The starting design is a 122-residue nanobody (VHH) that sits against a mostly helical face of a stress-response A/B barrel domain-containing protein from Gammaproteobacteria. Every structure and outcome here is a computer prediction, with nothing measured in the lab.

Target: MIRHILLIAFKPDTKPARIDAVRTAFLAIPHQVSGVTAVEWGENDSPEGRDDGFTHTVLMTFADEAARQRYLPHPDHDALKAIFRPVLARIIVLDYTLQAGDAVTV

Starting design: EVQVVESGGGLVQPGGSLRLSCAASGFPSGHIPLLYGWYRQAPGNQHERVAIIYDDGDTDYPDSVKGRFTISRDNAKNTGYLQMNSLKSEDTAVYYCATFIRLRNSKAMIYWGQGTQVTVSS

Predicted structure:
């Protein structure tokens, strides 16, 4: 299981319709790309003042490496990049493979 | 079921014009596309953005087509259009329409047409 994490800052004055299109494209992916098992879209509401100006986050889950390899060249990913990159000021992307014992659910 | 069908492709001489249509159908009552996007692909390449029109009427073009191509939409007909003027040989590609929709239950979908060939012969 692979986690794909995006921290997103949009350009100043990005219209809400542009942000909504980006959100829609991310949320479509699990329905259309085999092995993408979850996508979460979040607006930052952290009260700690340590967010470095990032306003949004995406958490995407791949079942395995084959799923990530299907996603990267997928036409839906191309469509997402086409609407995302023009409005993107900054992004941090971090991936990790979840290991046994590295998660606790209560 | 939602369907997206492109039309209007063909063979044209350099400097000529074509108008592409993207007919979207099968949308649930009360839904319209969030956007229409036109993309083009030459063999072995990824999809290149050509034009996008959003539901607020905002548009986006890459520099390679700006001033030559115009995207529009008719929400009453659920149809997007791409007017292509001053065509060049490098515009030769299969042109795809994509539309984004959010359904009532927050389910989001991207729908692609099957593509229409545009050939600009010299």
């Amino acid at each position: 299981m692979i986690r794909h994490i995006l921290l997103i800052a949009f350009k100043p004055d990005t219209k809400p319709a542009r942000i909504d299109a980006v959100r829609t494209a991310f949320l479509a992916i699990p329905h259309q790309v085999s092995g993408v098992t979850a996508v979460e879209w979040g607006e930052n509401d952290s009260p700690e003042g340590r967010d470095d100006g990032f306003t949004h986050t995406v958490l995407m889950t791949f079942a395995d490496e084959a799923a990530r390899q299907r996603y990267l060249p997928h036409p839906d990913h191309d469509a997402l990049k086409a609407i995302f990159r023009p409005v993107l000021a900054r992004i941090i992307v971090l991936d990790y493979t979840l290991q046994a014992g590295d998660a606790v659910t209560v | 079921e939602v369907q997206v069908v492109e039309s209007g492709g063909g063979l044209v001489q350099p400097g000529g014009s074509l108008r592409l249509s993207c007919a979207a159908s099968g949308f649930p009552s009360g839904h319209i596309p969030l956007l229409y996007g036109w993309y083009r692909q030459a063999p072995g390449n990824q999809h290149e953005r050509v034009a996008i029109i959003y539901d607020d009427g905002d548009t986006d073009y890459p520099d390679s087509v700006k001033g030559r191509f115009t995207i529009s939409r008719d929400n009453a007909k659920n149809t997007g259009y791409l007017q292509m003027n001053s065509l060049k040989s490098e515009d030769t590609a299969v042109y795809y329409c994509a539309t984004f929709i959010r359904l009532r239950n927050s389910k989001a979908m991207i729908y692609w047409g099957q593509g229409t060939q545009v050939t600009v012969s010299s």

Numbering is sequential along each chain, with no antibody scheme. In CDR3, F100 and I110 cover a largely nonpolar target patch around A25, A28, A79 and I83, while R102 pairs with target D20. In CDR2, Y54 rests on target R18 and A21, and D58 forms salt bridges with target K15 and R18. Framework residues Y39, H47, R49 and W112 line the target helix from P75 to A82. Each trial mutates the baseline, the best binder so far.

The Y54F variant is predicted to lose affinity. The ring still lies on target R18 and A21, though CDR3 gives up some packing. The hydroxyl seems useful, but its contacts do not show why.

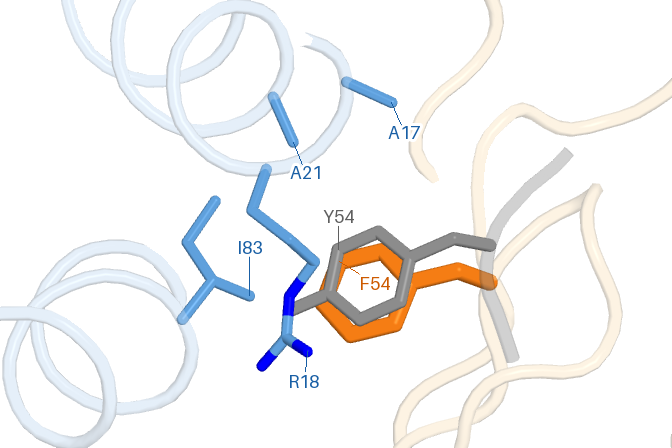
Y54F beside target A17, R18, A21 and I83, with the old side chain gray, the new one orange and target residues blue. In every panel, a dashed line is a polar contact in that particular model; only those that persist from model to model count as bonds in the text.

The predicted effect of D56L/D58N/F100R is much weaker binding. No reliable pose emerges. D58N removes the charge that paired with target K15 and R18, and F100R brings a charge to the nonpolar patch. Either could hurt, but the mutations cannot be judged separately.

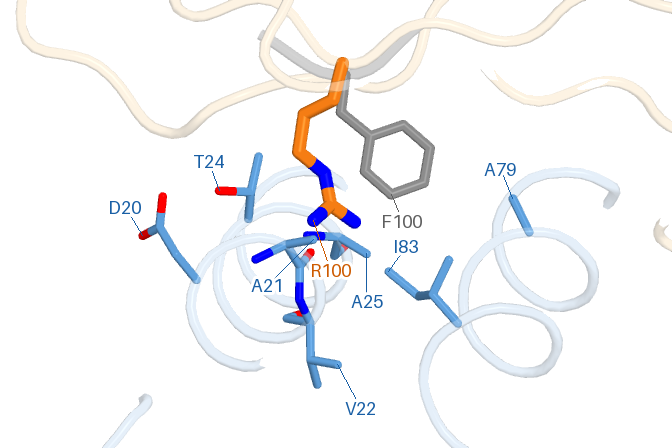
F100R laid onto the baseline pose, near target A21, T24, A25, A79 and I83.

The I110F variant's affinity is estimated to be higher than the baseline's. Phenylalanine keeps the backbone hydrogen bond to target Q32 and reaches target A79 and I83, suggesting that the ring fills the space between the helices more fully. Elsewhere, binder D56 gains a salt bridge to target R18. I110F is carried forward.

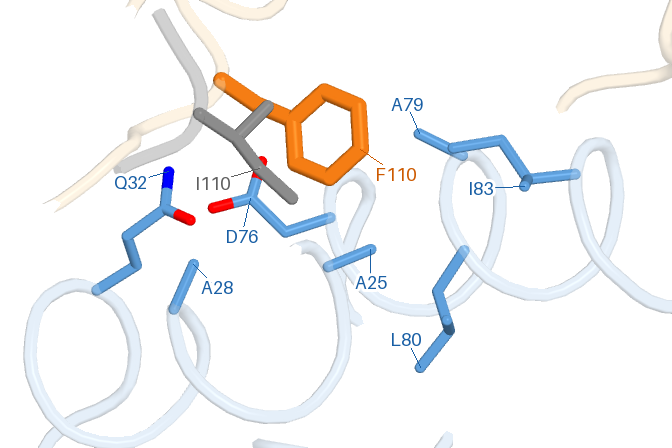
I110F among target A25, A28, Q32, D76, A79 and I83.

Once Y54W is made, the modelled interaction is undermined. The indole touches target A21 and I83 as well as R18, but binder L35 loses target I83 and binder F110 loses target A25. The larger ring may gain its contacts at the expense of the surrounding fit.

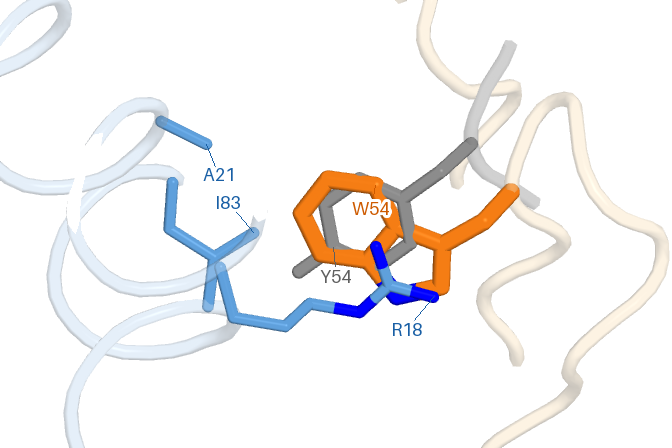
Y54W beside target R18, A21 and I83.

The L34T/Y54T/F110R variant is expected to bind far worse. It cannot be placed with confidence. The rings that lay on target R18 and the nonpolar patch are both gone, and arginine would probably be costly to bury, though no single mutation can be blamed.

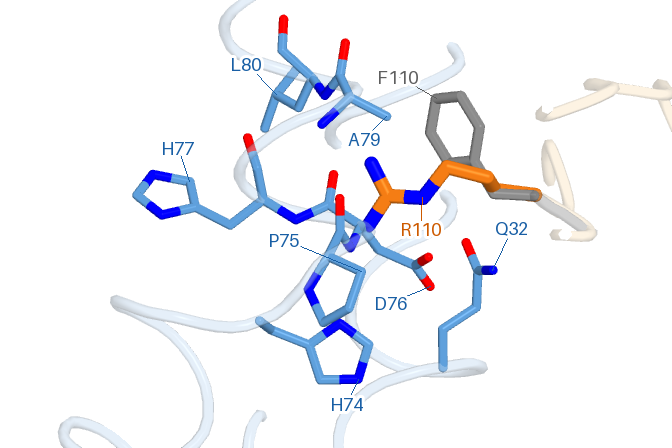
F110R laid onto the baseline pose, near target Q32, D76, A79 and L80.

The binder with F100L is predicted to outbind the baseline. Leucine keeps the contacts with target T24 and A25 and drops target A28. Binder Y54 regains target A21, binder R102 hydrogen-bonds to target T24, and binder D60 replaces D56 in pairing with target R18. A smaller hydrophobe may settle more easily on a patch shared with binder F110. F100L joins the baseline.

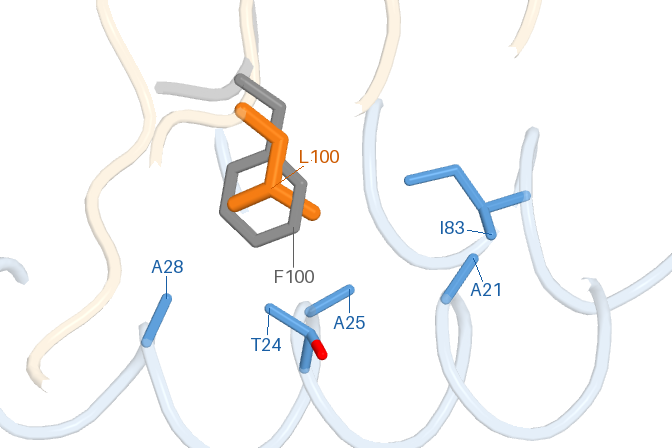
F100L beside target A21, T24, A25, A28 and I83.

The D56L/D60G/F110M variant loses much of its predicted affinity. Without a dependable pose, the cause is uncertain. The variant removes acidic side chains near target R18 and trades the ring on the nonpolar patch for a flexible chain, and both changes could contribute.

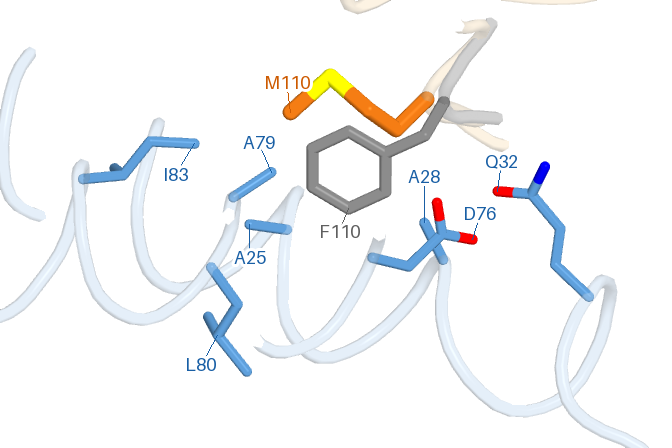
F110M laid onto the baseline pose, among target A25, A28, Q32, D76, A79 and I83.

The expected effect of F110S is weaker binding. Serine keeps the backbone hydrogen bond to target Q32 and adds a hydrogen bond to target D76, but the ring's packing disappears. The polar contact apparently cannot repay the loss of buried nonpolar surface.

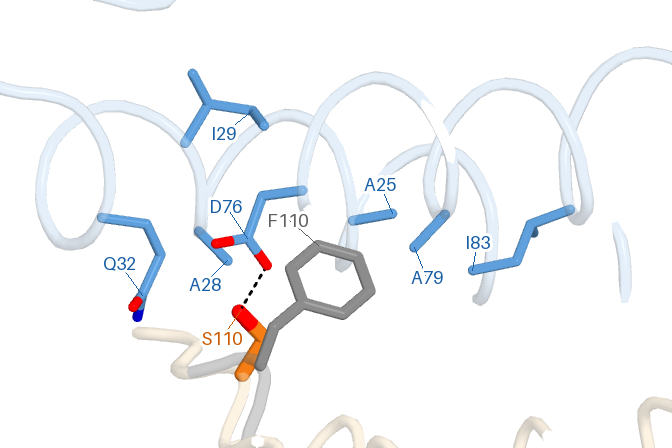
F110S among target A25, A28, Q32, D76, A79 and I83.

The D60E variant's affinity is estimated to be close to the baseline's. Glutamate still touches target P86, while the salt bridge to target R18 passes to binder D56. The nearby acids seem able to cover for one another. The baseline keeps D60.

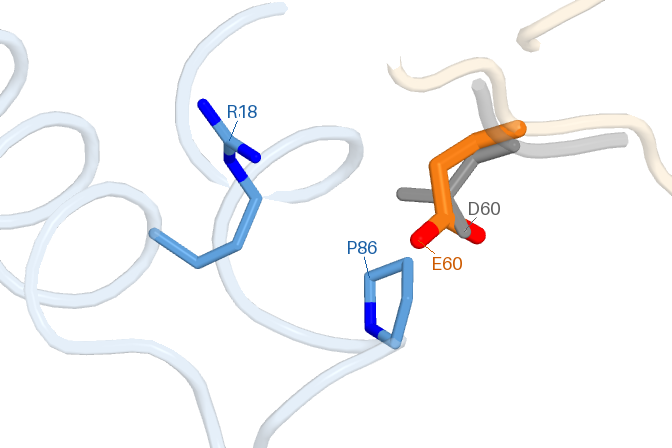
D60E with target R18 and P86.

Once F110T is made, the computed interaction is weakened. Only the backbone hydrogen bond to target Q32 remains at this position. Threonine is probably too short to span the patch as the ring does.

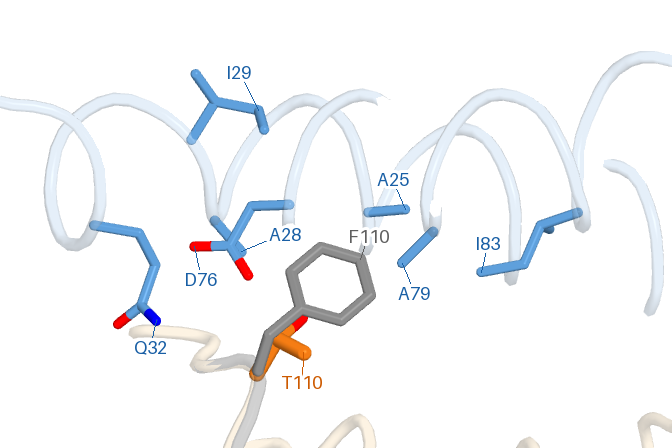
F110T among target A25, A28, Q32, D76, A79 and I83.

The K107Y variant is expected to bind about as well as the baseline. Either side chain leans on target H31, so neither the charge nor the ring appears to offer an advantage. The mutation is not kept.

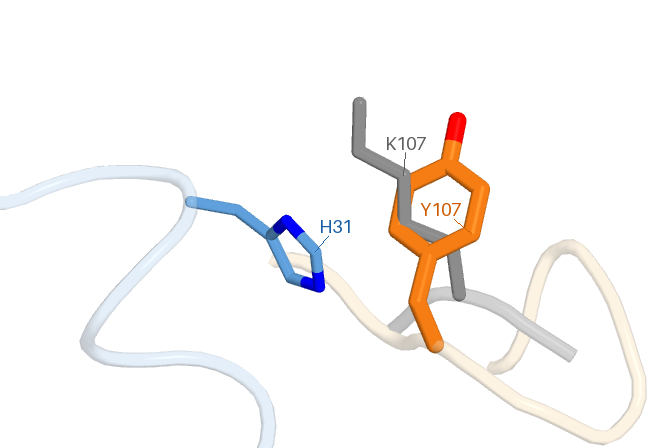
K107Y beside target H31.

The binder with H31I/D60S/N105S is predicted to outbind the baseline. Binder positions 31 and 105 make no consistent target contact before or after. Binder S60 only grazes target P86 and gives up the salt bridge to target R18, which now pairs with binder D56 and packs against binder D58. D60E produces a similar shift without a gain, so the contacts leave this result unexplained. All three mutations are carried forward.

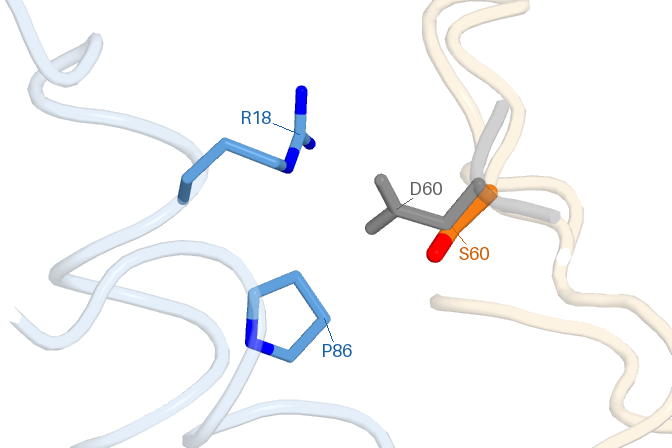
D60S with target R18 and P86.

The R102K variant keeps its predicted affinity. Arginine's salt bridge to target D20 and hydrogen bond to target T24 give way to glancing contacts. These bonds seem to add little, perhaps because water competes for them. The baseline retains R102.

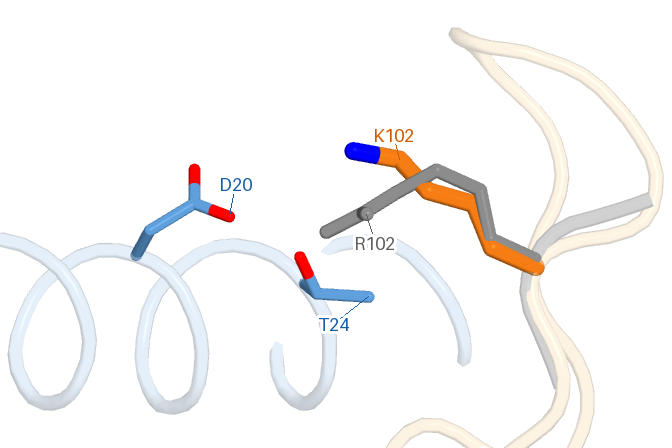
R102K beside target D20 and T24.

The computed effect of S60W/A108M/F110L is far weaker binding. No convincing pose is found. Larger side chains replace small ones that skimmed the target, while the ring at binder position 110 is lost. Crowding and lost packing are both plausible causes.

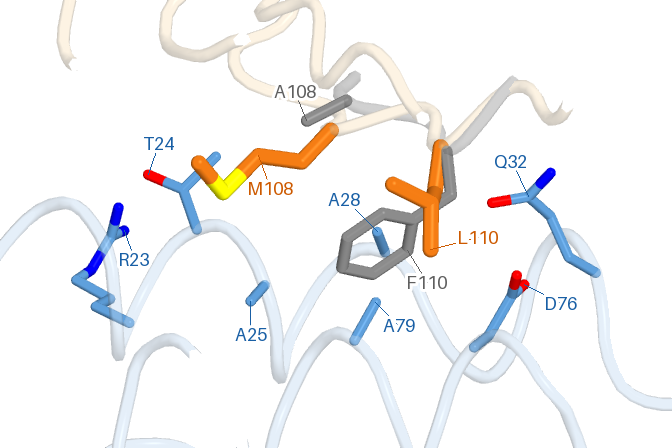
F110L and A108M laid onto the baseline pose, near target T24, A25, A28, Q32, D76 and A79.

The D56W variant's affinity is estimated to be far below the baseline's. Aspartate pairs with target R18, whereas the tryptophan variant has no reliable placement. The lost charge, the added bulk or both may be responsible.

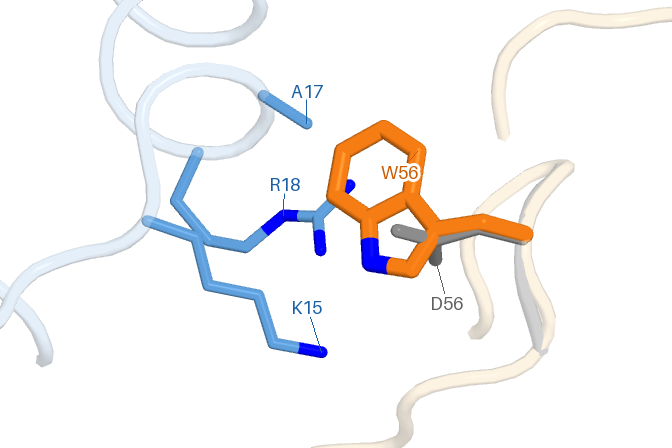
D56W laid onto the baseline pose, near target K15, A17 and R18.

Once F110Q is made, the modelled interaction is severely undermined. The binder no longer takes a well-defined pose. A polar amide is presumably a poor substitute for the ring against the target's alanines and I83.

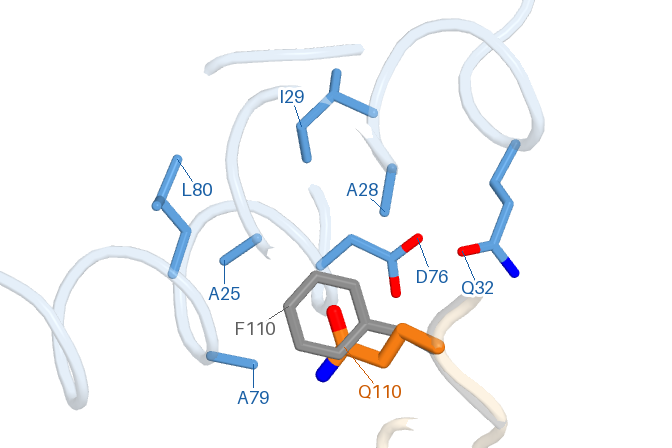
F110Q laid onto the baseline pose, among target A25, A28, Q32, D76 and A79.

The Y54N variant is expected to bind worse. Asparagine hydrogen-bonds to the backbone of target A17 but loses the packing on target R18 and A21, and binder D56 loses its salt bridge. Tyrosine may suit this spot through its combination of ring size and a polar tip.

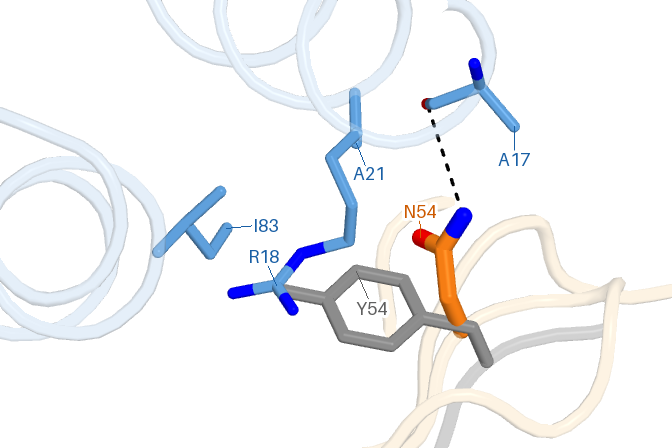
Y54N beside target A17, R18, A21 and I83.

The best design of the series carries H31I/D60S/F100L/N105S/I110F. Its interface is modelled with confidence, and it is predicted to bind far better than the start.

Final design: EVQVVESGGGLVQPGGSLRLSCAASGFPSGIIPLLYGWYRQAPGNQHERVAIIYDDGDTSYPDSVKGRFTISRDNAKNTGYLQMNSLKSEDTAVYYCATLIRLRSSKAMFYWGQGTQVTVSS

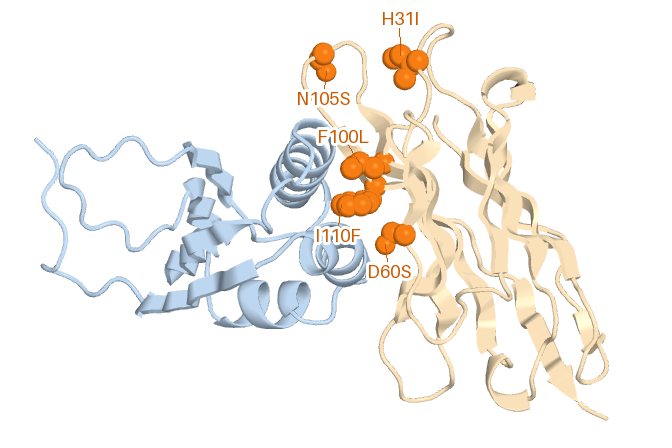
The final complex, with the target pale blue, the binder pale orange and the side chains that differ from the start as orange spheres.

Against this target, the predictions favor hydrophobic cover for the patch at A25, A28, A79 and I83. At binder position 110, phenylalanine does better than isoleucine, serine, threonine or glutamine, and with it in place, leucine beats phenylalanine at position 100. In CDR2 they favor tyrosine at 54 over phenylalanine, tryptophan or asparagine, with aspartates at 56 and 58 facing the target's basic K15/R18 site, although 58 is never changed alone. Binder Y39, H47, R49 and W112 stay against the target's P75 to A82 helix, with their contributions untested.

Binder positions 60, 102 and 107 are more forgiving, accepting glutamate or serine, lysine and tyrosine respectively. The predictions argue against polar side chains at binder position 110, tryptophan at 54 or 56, and trading a well-packed ring for a hydrogen bond.